Student: The target is a six-bladed beta-propeller from Candidatus Marinimicrobia, possibly one domain of a larger protein: METDSTGKIFVLDGLNRKVKIFSPELAFLSSFGTYDRTPGSFGFPKGITVSRDGFIFVSDAAFGNIQIFTQQGALLYFFGQTGWEQGEFILPTALSFDNEDRLYVVDQYNNRIQVFQYYAQP

The starting binder is a 118-residue nanobody: QVQLQESGGGLVQAGGSLRLSCAASAAISTLHMMGWYRQAPGKERAAAAAATRGGRTAAADSVKGRFTISRDNAKNTVYLQMNSLKPEDTAVYYCAADRGLRLYYDYWGQGTQVTVSS

Structure prediction before any mutation:
């Protein structure tokens, strides 16, 4: 699970293809996500993190991608496809930001970590 | 710098179709991600559909099965075919492009209004 700057808690329920959002007091606030066989929805979501500016990043092993959403569940951006080139993934799992907005992605079956610079929107 | 010009917006009745075009000033084969974004009044801007240079596409849940994105490298143009339009599809539609894997679109068009009447 991950938190944003206001202390909201973000949980990836991979089996139900949902991101669930809770208050700092653990009250349920909302959820988003649906299963589909195409990108834009969740196929096999594996990892979640939240950017400093409050956007939700989800890795999806079925699509080999990272998808970025608002907290209301609107898709903002996605990147990647299944593969071994830079910016492609085979079983992307854990996601994490450092203090300089660098996104670290565990690219499990490529035996590597890929790093991407996130440029927060003004 | 890459300039993006949208066209094809307008007024259409519910159930109708429109095809949006986005012409780029540089070869789109050099761009990584291109996509169509929309912003309805009072709403956040969100992706409708996007395509990578390699031909992978994504579409928002609300438009799956109705909107199709395509890229034509020879014409330096990306298209959004919008079928079975609904009043909730009313928005300003923006073309966007990304030069690389920066998690950020570098270039945006001016937007084209799509209005779907009931």
């Amino acid at each position: 699970m991950e938190t944003d700057s206001t202390g909201k808690i973000f949980v990836l329920d991979g089996l139900n293809r949902k991101v669930k959002i809770f208050s700092p007091e653990l009250a349920f606030l909302s959820s988003f996500g649906t299963y589909d066989r195409t990108p834009g929805s969740f196929g096999f979501p594996k990892g979640i993190t939240v950017s400093r500016d409050g956007f939700i990043f989800v890795s999806d092993a079925a699509f080999g991608n990272i998808q970025i959403f608002t907290q209301q569940g609107a898709l903002l951006y996605f990147f990647g496809q299944t593969g071994w080139e830079q910016g492609e993934f085979i079983l992307p799992t854990a996601l994490s930001f450092d203090n300089e907005d660098r996104l670290y992605v565990v690219d499990q079956y490529n035996n590597r970590i890929q790093v991407f610079q996130y440029y927060a929107q003004p | 710098q890459v300039q993006l010009q949208e066209s094809g917006g307008g007024l259409v009745q519910a159930g109708g179709s429109l095809r949006l075009s986005c012409a780029a000033s540089a070869a789109i084969s050099t761009l990584h991600m291109m996509g169509w974004y929309r912003q309805a009044p009072g709403k956040e801007r969100a992706a409708a559909a996007a395509a990578t240079r390699g031909g992978r596409t994504a579409a928002a849940d609300s438009v799956k099965g109705r909107f199709t994105i395509s890229r034509d490298n020879a014409k330096n143009t990306v298209y959004l075919q919008m079928n079975s339009l609904k009043p909730e599809d009313t928005a300003v539609y923006y073309c966007a492009a990304d030069r690389g894997l920066r998690l950020y679109y570098d270039y945006w068009g001016q937007g084209t209004q799509v209005t779907v009447s009931s």

Which site are we looking at?

Tutor: It includes the target's strand from L76 to F79, the strand carrying F116, and loops around P39, Q81 and Y119. The starting nanobody has no reliable placement on the target. Every structure and binding outcome here is predicted rather than measured. Numbering is sequential along each chain, not an antibody scheme, and mutations are always in the binder.

Student: What does R56S do?

Tutor: The modelled interaction gets stronger. The nanobody now has a defined pose, with S56 in CDR2 grazing target F78, G80 and Q81. A small side chain may fit there more easily than arginine. This variant becomes the reference, the best design so far, on which further mutations are made.

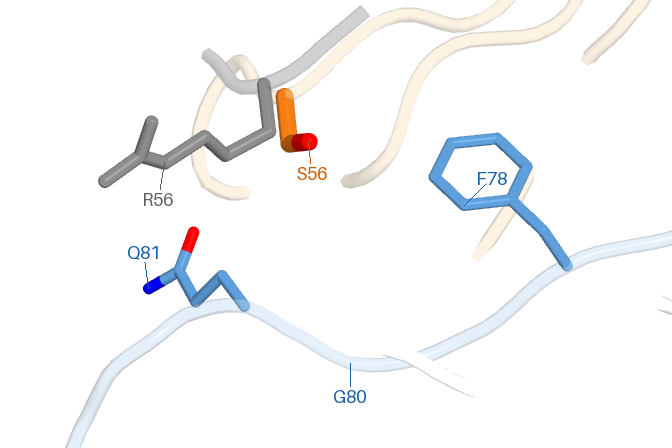
R56S beside target F78, G80 and Q81, with the old side chain gray, the new one orange and target residues blue. Throughout, dashed lines are the polar contacts of just the one model drawn; the text follows the consensus of the predictions, so the two can differ.

Student: And R53S, in the same loop?

Tutor: That weakens the modelled interaction. R53 has no consistent target contact, yet with serine the pose becomes uncertain. The contacts don't explain why. We keep R53.

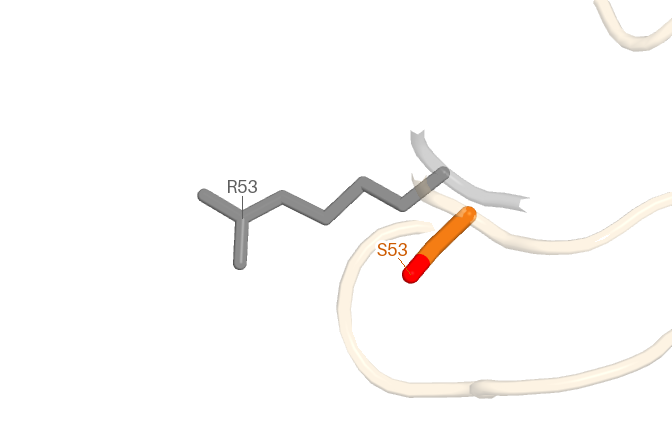
R53S, with no target residue close enough to be drawn.

Student: How about M33Q+Y105V?

Tutor: The modelled interaction is much stronger, making this the reference. In CDR1, Q33 keeps methionine's packing against target Y77 and F78 and adds a hydrogen bond to the F78 backbone. In CDR3, V105 gives up tyrosine's contact with target Y77. Binder L103 gains target F116, while binder L101 loses target F79. An amide plausibly suits a strand with available backbone groups, but neither mutation is tested alone.

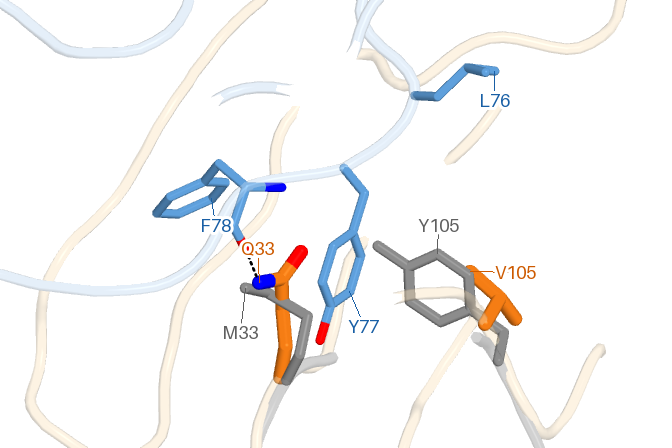
M33Q+Y105V with target L76, Y77 and F78.

Student: What happens with D98R+R102Q+L103Q in CDR3?

Tutor: It makes the modelled interaction far weaker, and no dependable pose remains. In the reference, D98 hydrogen-bonds to target Y77, R102 rests on target Y119, and L103 lies against target F79, F116 and Y118. Reversing a charge and putting a polar group among aromatic rings could both hurt. All three are discarded.

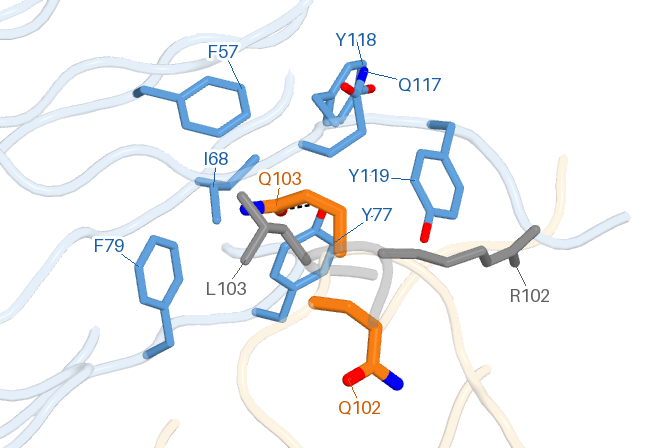
L103Q and R102Q with target F57, I68, Y77, F79, Q117, Y118 and Y119.

Student: And S56R+G100E+V105Y?

Tutor: The modelled interaction weakens sharply, so the reference stays. R56 leans on target Q81, Y105 regains target Y77, and binder L101 regains target F79. However, E100 lacks glycine's light touch on target Y77, and framework E44 loses its hydrogen bond and packing with target T70. Restoring the two bulky residues may shift the whole nanobody.

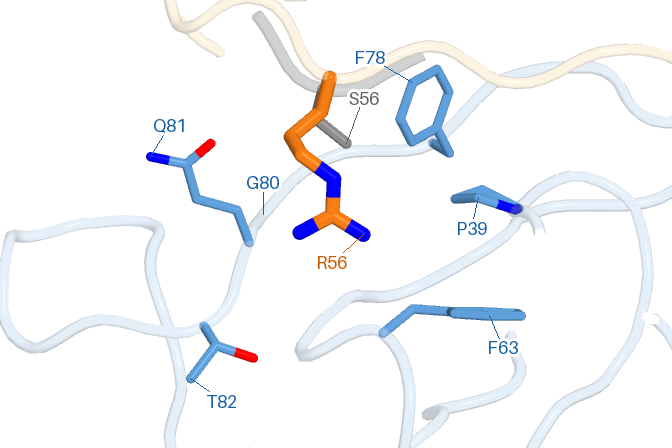
S56R near target P39, F63, F78, G80, Q81 and T82.

Student: What about D98W+L101I+L103Y?

Tutor: Here the modelled interaction is much weaker, and the placement turns uncertain. L101 only brushes target Q117 in the reference, whereas D98 bonds to target Y77 and L103 sits among the target's aromatics. Tryptophan cannot accept a hydrogen bond as aspartate does, and tyrosine may be too large for leucine's place. None is kept.

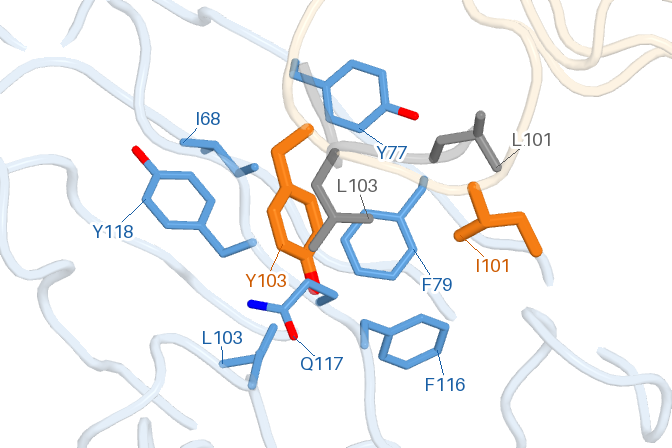
L103Y and L101I with target I68, Y77, F79, L103, F116, Q117 and Y118.

Student: How does T57S+L103K fare?

Tutor: The modelled interaction drops steeply, with no trustworthy pose, so we keep the reference. T57 in CDR2 merely skims target P39 and F78. The likelier cause is lysine bringing a charge to leucine's hydrophobic patch at target F79, F116 and Y118, though the pair leaves that unproven.

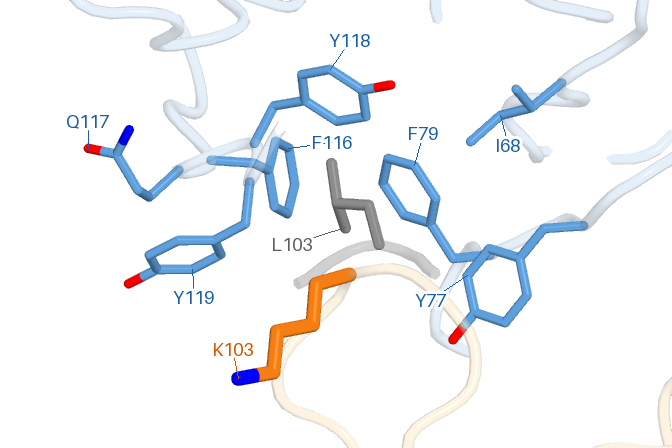
L103K with target I68, Y77, F79, F116, Q117, Y118 and Y119.

Student: And Y104F?

Tutor: It strengthens the modelled interaction and becomes the reference. In CDR3, tyrosine packs only against target Q121, while phenylalanine also reaches target F55, L76 and Y77. Removing the hydroxyl probably lets the ring settle against those largely nonpolar neighbours.

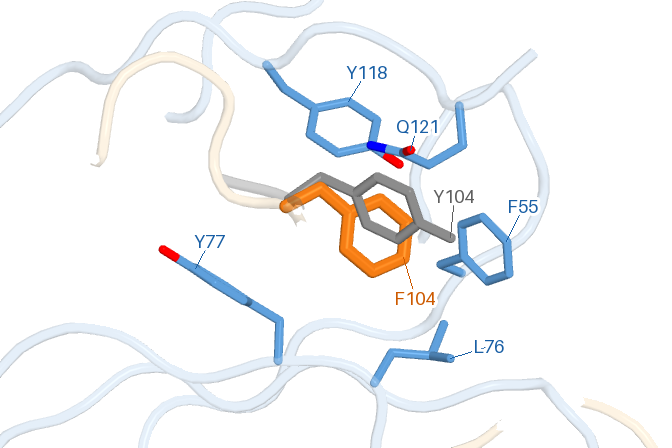
Y104F with target F55, L76, Y77, Y118 and Q121.

Student: What comes of T52I+S56D in CDR2?

Tutor: A weaker modelled interaction, so neither is kept. I52 retains threonine's contact with target F78 and adds Q81. D56 presses on target Q81, which serine only grazes, and binder A50 gains target F78. The added packing doesn't account for the decline, though placing a charge close to the surface might.

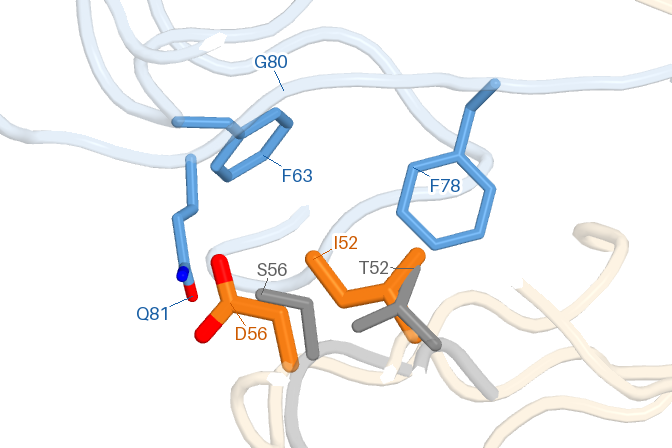
S56D and T52I with target F63, F78, G80 and Q81.

Student: What about H32N+G100E+F104R?

Tutor: The modelled interaction gets stronger, and this is the new reference. N32 in CDR1 hydrogen-bonds to target Y77, which histidine hardly reaches. R104 trades phenylalanine's nonpolar contacts for packing on target Y119 and a hydrogen bond to its backbone, while keeping target Q121. Binder R102 also pairs with that backbone, and binder L101 gains target F79 and F116. E100 has no stable contact. CDR3 seems better seated, but the credit cannot be divided.

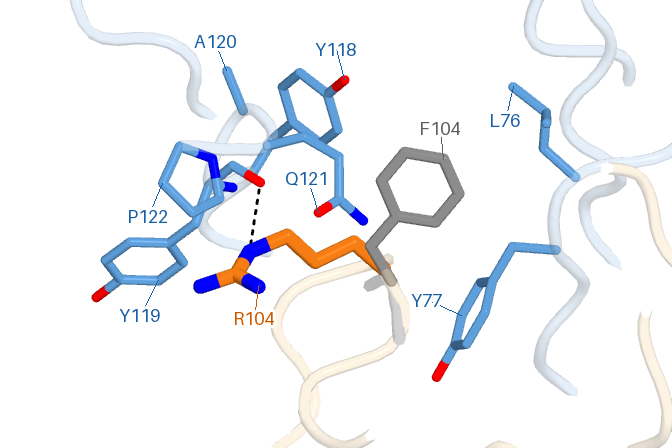
F104R with target L76, Y77, Y118, Y119, A120, Q121 and P122.

Student: And S56Q+D98Y+R104L?

Tutor: The modelled interaction becomes far weaker, without a reliable pose. The variant replaces D98, which bonds to target Y77, and R104, which bonds to the target Y119 backbone. It also enlarges residue 56 beside target G80. Any of these could matter, and the reference stands.

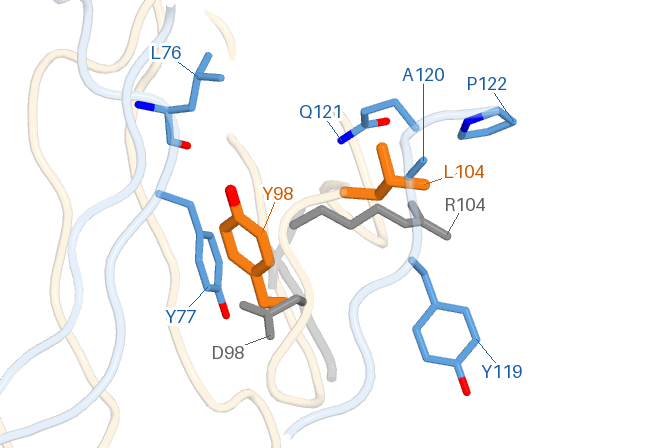
R104L and D98Y, laid onto the earlier design's pose, with target L76, Y77, Y119, A120, Q121 and P122.

Student: What does G54D do?

Tutor: The modelled interaction is essentially unchanged. Glycine in CDR2 scarcely meets target Q81, while aspartate packs against it and forms a hydrogen bond. Binder S56 and V105 also gain packing on target F78 and Y77, respectively. But D54 lies near target E88, and repulsion may cancel those gains. The reference keeps glycine.

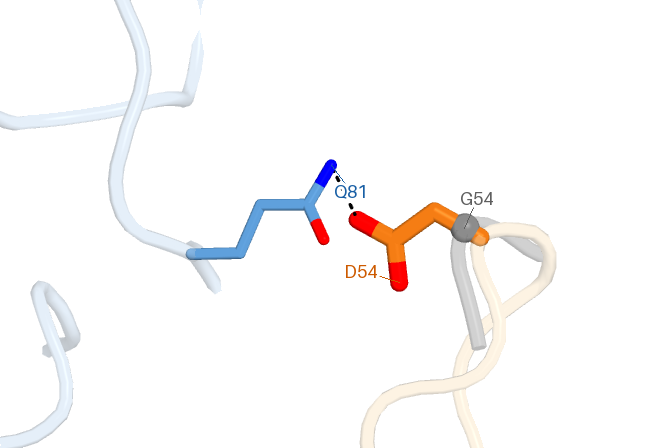
G54D beside target Q81.

Student: How about T52Y+S56L+R104L?

Tutor: That greatly weakens the modelled interaction and leaves the pose unresolved. Larger side chains at 52 and 56 may crowd the surface around target F78, and leucine's side chain cannot reproduce the R104 hydrogen bond to target Y119. Nothing carries forward.

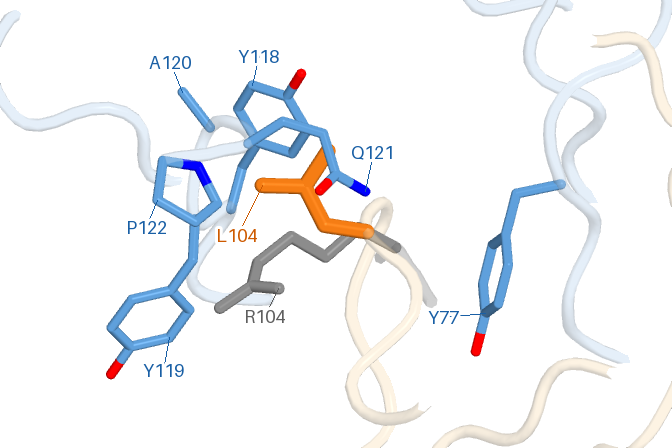
R104L, laid onto the earlier design's pose, with target Y77, Y118, Y119, A120, Q121 and P122.

Student: And T52N+R53K+G54D?

Tutor: With these the modelled interaction strengthens, giving a new reference. N52 still packs on target F78 and now hydrogen-bonds to its backbone. D54 rests against target Q81, and K53, like arginine, makes no lasting contact. Binder R104 adds a bond to the target A120 backbone, and binder V105 meets target Y77. Since G54D alone is neutral, N52 is a plausible contributor, though it is not isolated.

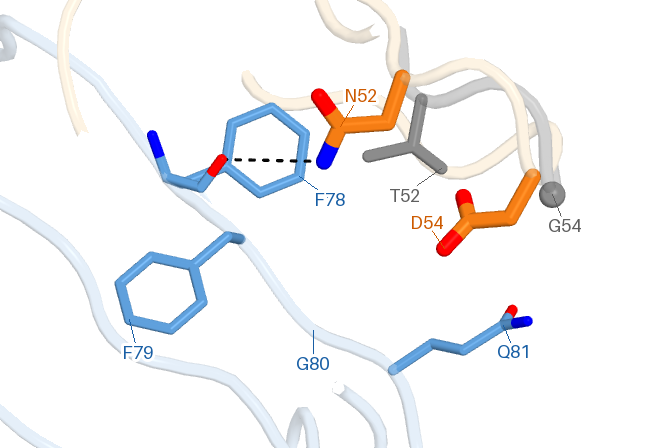
T52N and G54D with target F78, F79, G80 and Q81.

Student: What happens with N32R+D98P?

Tutor: The modelled interaction is much weaker, and we discard both. The two hydrogen bonds to target Y77 disappear, as R32 makes no consistent contact and P98 only packs. Binder N52 loses its bond to target F78, and binder L101 leaves target Y77 and F79, although framework A47 gains target L76. The polar pair may help position the neighbouring loops.

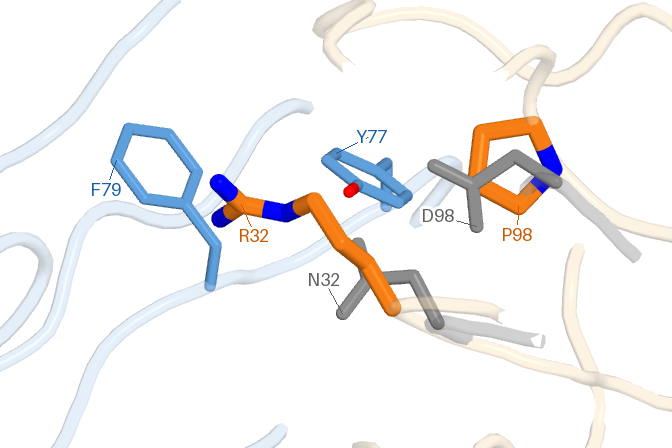
D98P and N32R with target Y77 and F79.

Student: And V105I?

Tutor: The modelled interaction stays about level, so V105 remains. Both side chains pack against target Y77, and the extra carbon brings no evident benefit. Binder L103 loses its contact with target L103, and binder R104 its bond to target A120, apparently at little cost.

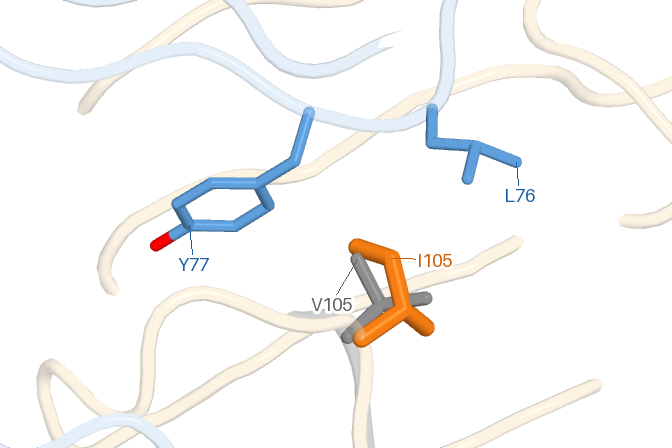
V105I with target L76 and Y77.

Student: What about D54V+T57F+R102N?

Tutor: The modelled interaction falls off substantially, and the reference holds. V54 still meets target Q81, and F57 only skims target T38, P39 and F78. N102 keeps packing on target Y119 but loses the backbone pairing. Binder N32 and N52 lose their hydrogen bonds, and framework A46 leaves target A74. Such scattered losses suggest a shifted pose.

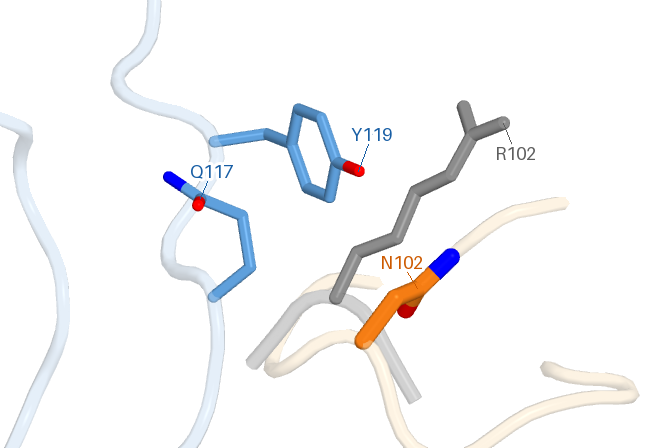
R102N with target Q117 and Y119.

Student: And N32W+Q33V+A58K?

Tutor: This gives a far weaker modelled interaction and no settled pose. It removes the CDR1 side chains that hydrogen-bond to target Y77 and the F78 backbone. It also puts a long, charged residue where A58 in CDR2 fits against target P39 and F78. Lost bonds and crowding are both plausible, and none of the three is kept.

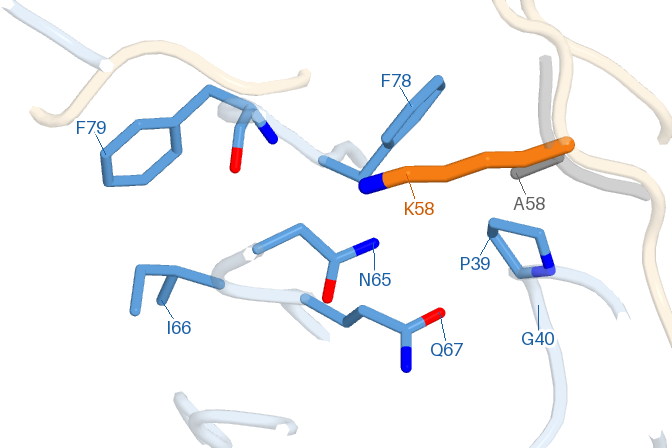
A58K, laid onto the earlier design's pose, with target P39, G40, N65, I66, Q67, F78 and F79.

Student: So which design is best overall?

Tutor: The reference established by T52N+R53K+G54D. Relative to the start it carries H32N+M33Q+T52N+R53K+G54D+R56S+G100E+Y104R+Y105V. Its modelled interaction is far stronger, and its interface is predicted with confidence.

Its sequence is: QVQLQESGGGLVQAGGSLRLSCAASAAISTLNQMGWYRQAPGKERAAAAAANKDGSTAAADSVKGRFTISRDNAKNTVYLQMNSLKPEDTAVYYCAADRELRLRVDYWGQGTQVTVSS

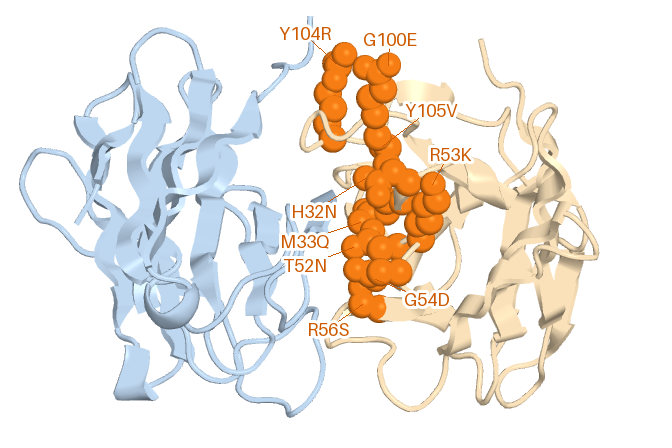
The whole final complex, with the target pale blue, the binder pale orange and side chains that differ from the start as orange spheres.

Student: What does this target want from a binder?

Tutor: The predictions favor compact polar side chains along the target's Y77 and F78: binder N32 and D98 bond to the tyrosine, while Q33 and N52 bond to the F78 backbone. They favor leucines at binder 101 and 103 against target F79 and F116. At the target's Y119 loop, binder R102 pairs backbone to backbone and R104 adds hydrogen bonds, although phenylalanine at 104 also improves on tyrosine through packing.

The unmutated surface contributes too. Binder Y37 and A47 bond to the backbone at target L76 and L75, and binder E44 to target T70. Binder A59, D61 and K64 hold the target loop from T34 to S41, with K64 forming a salt bridge to target D36.

The predictions favor keeping binder 56 small and uncharged, 53 basic, and 105 valine or isoleucine. They disfavor replacing binder D98 or L103, adding bulk at 52 or 58, and giving up the hydrogen bonds at 32 and 33. Most of those warnings come from combined mutations, so they are less certain for any single position.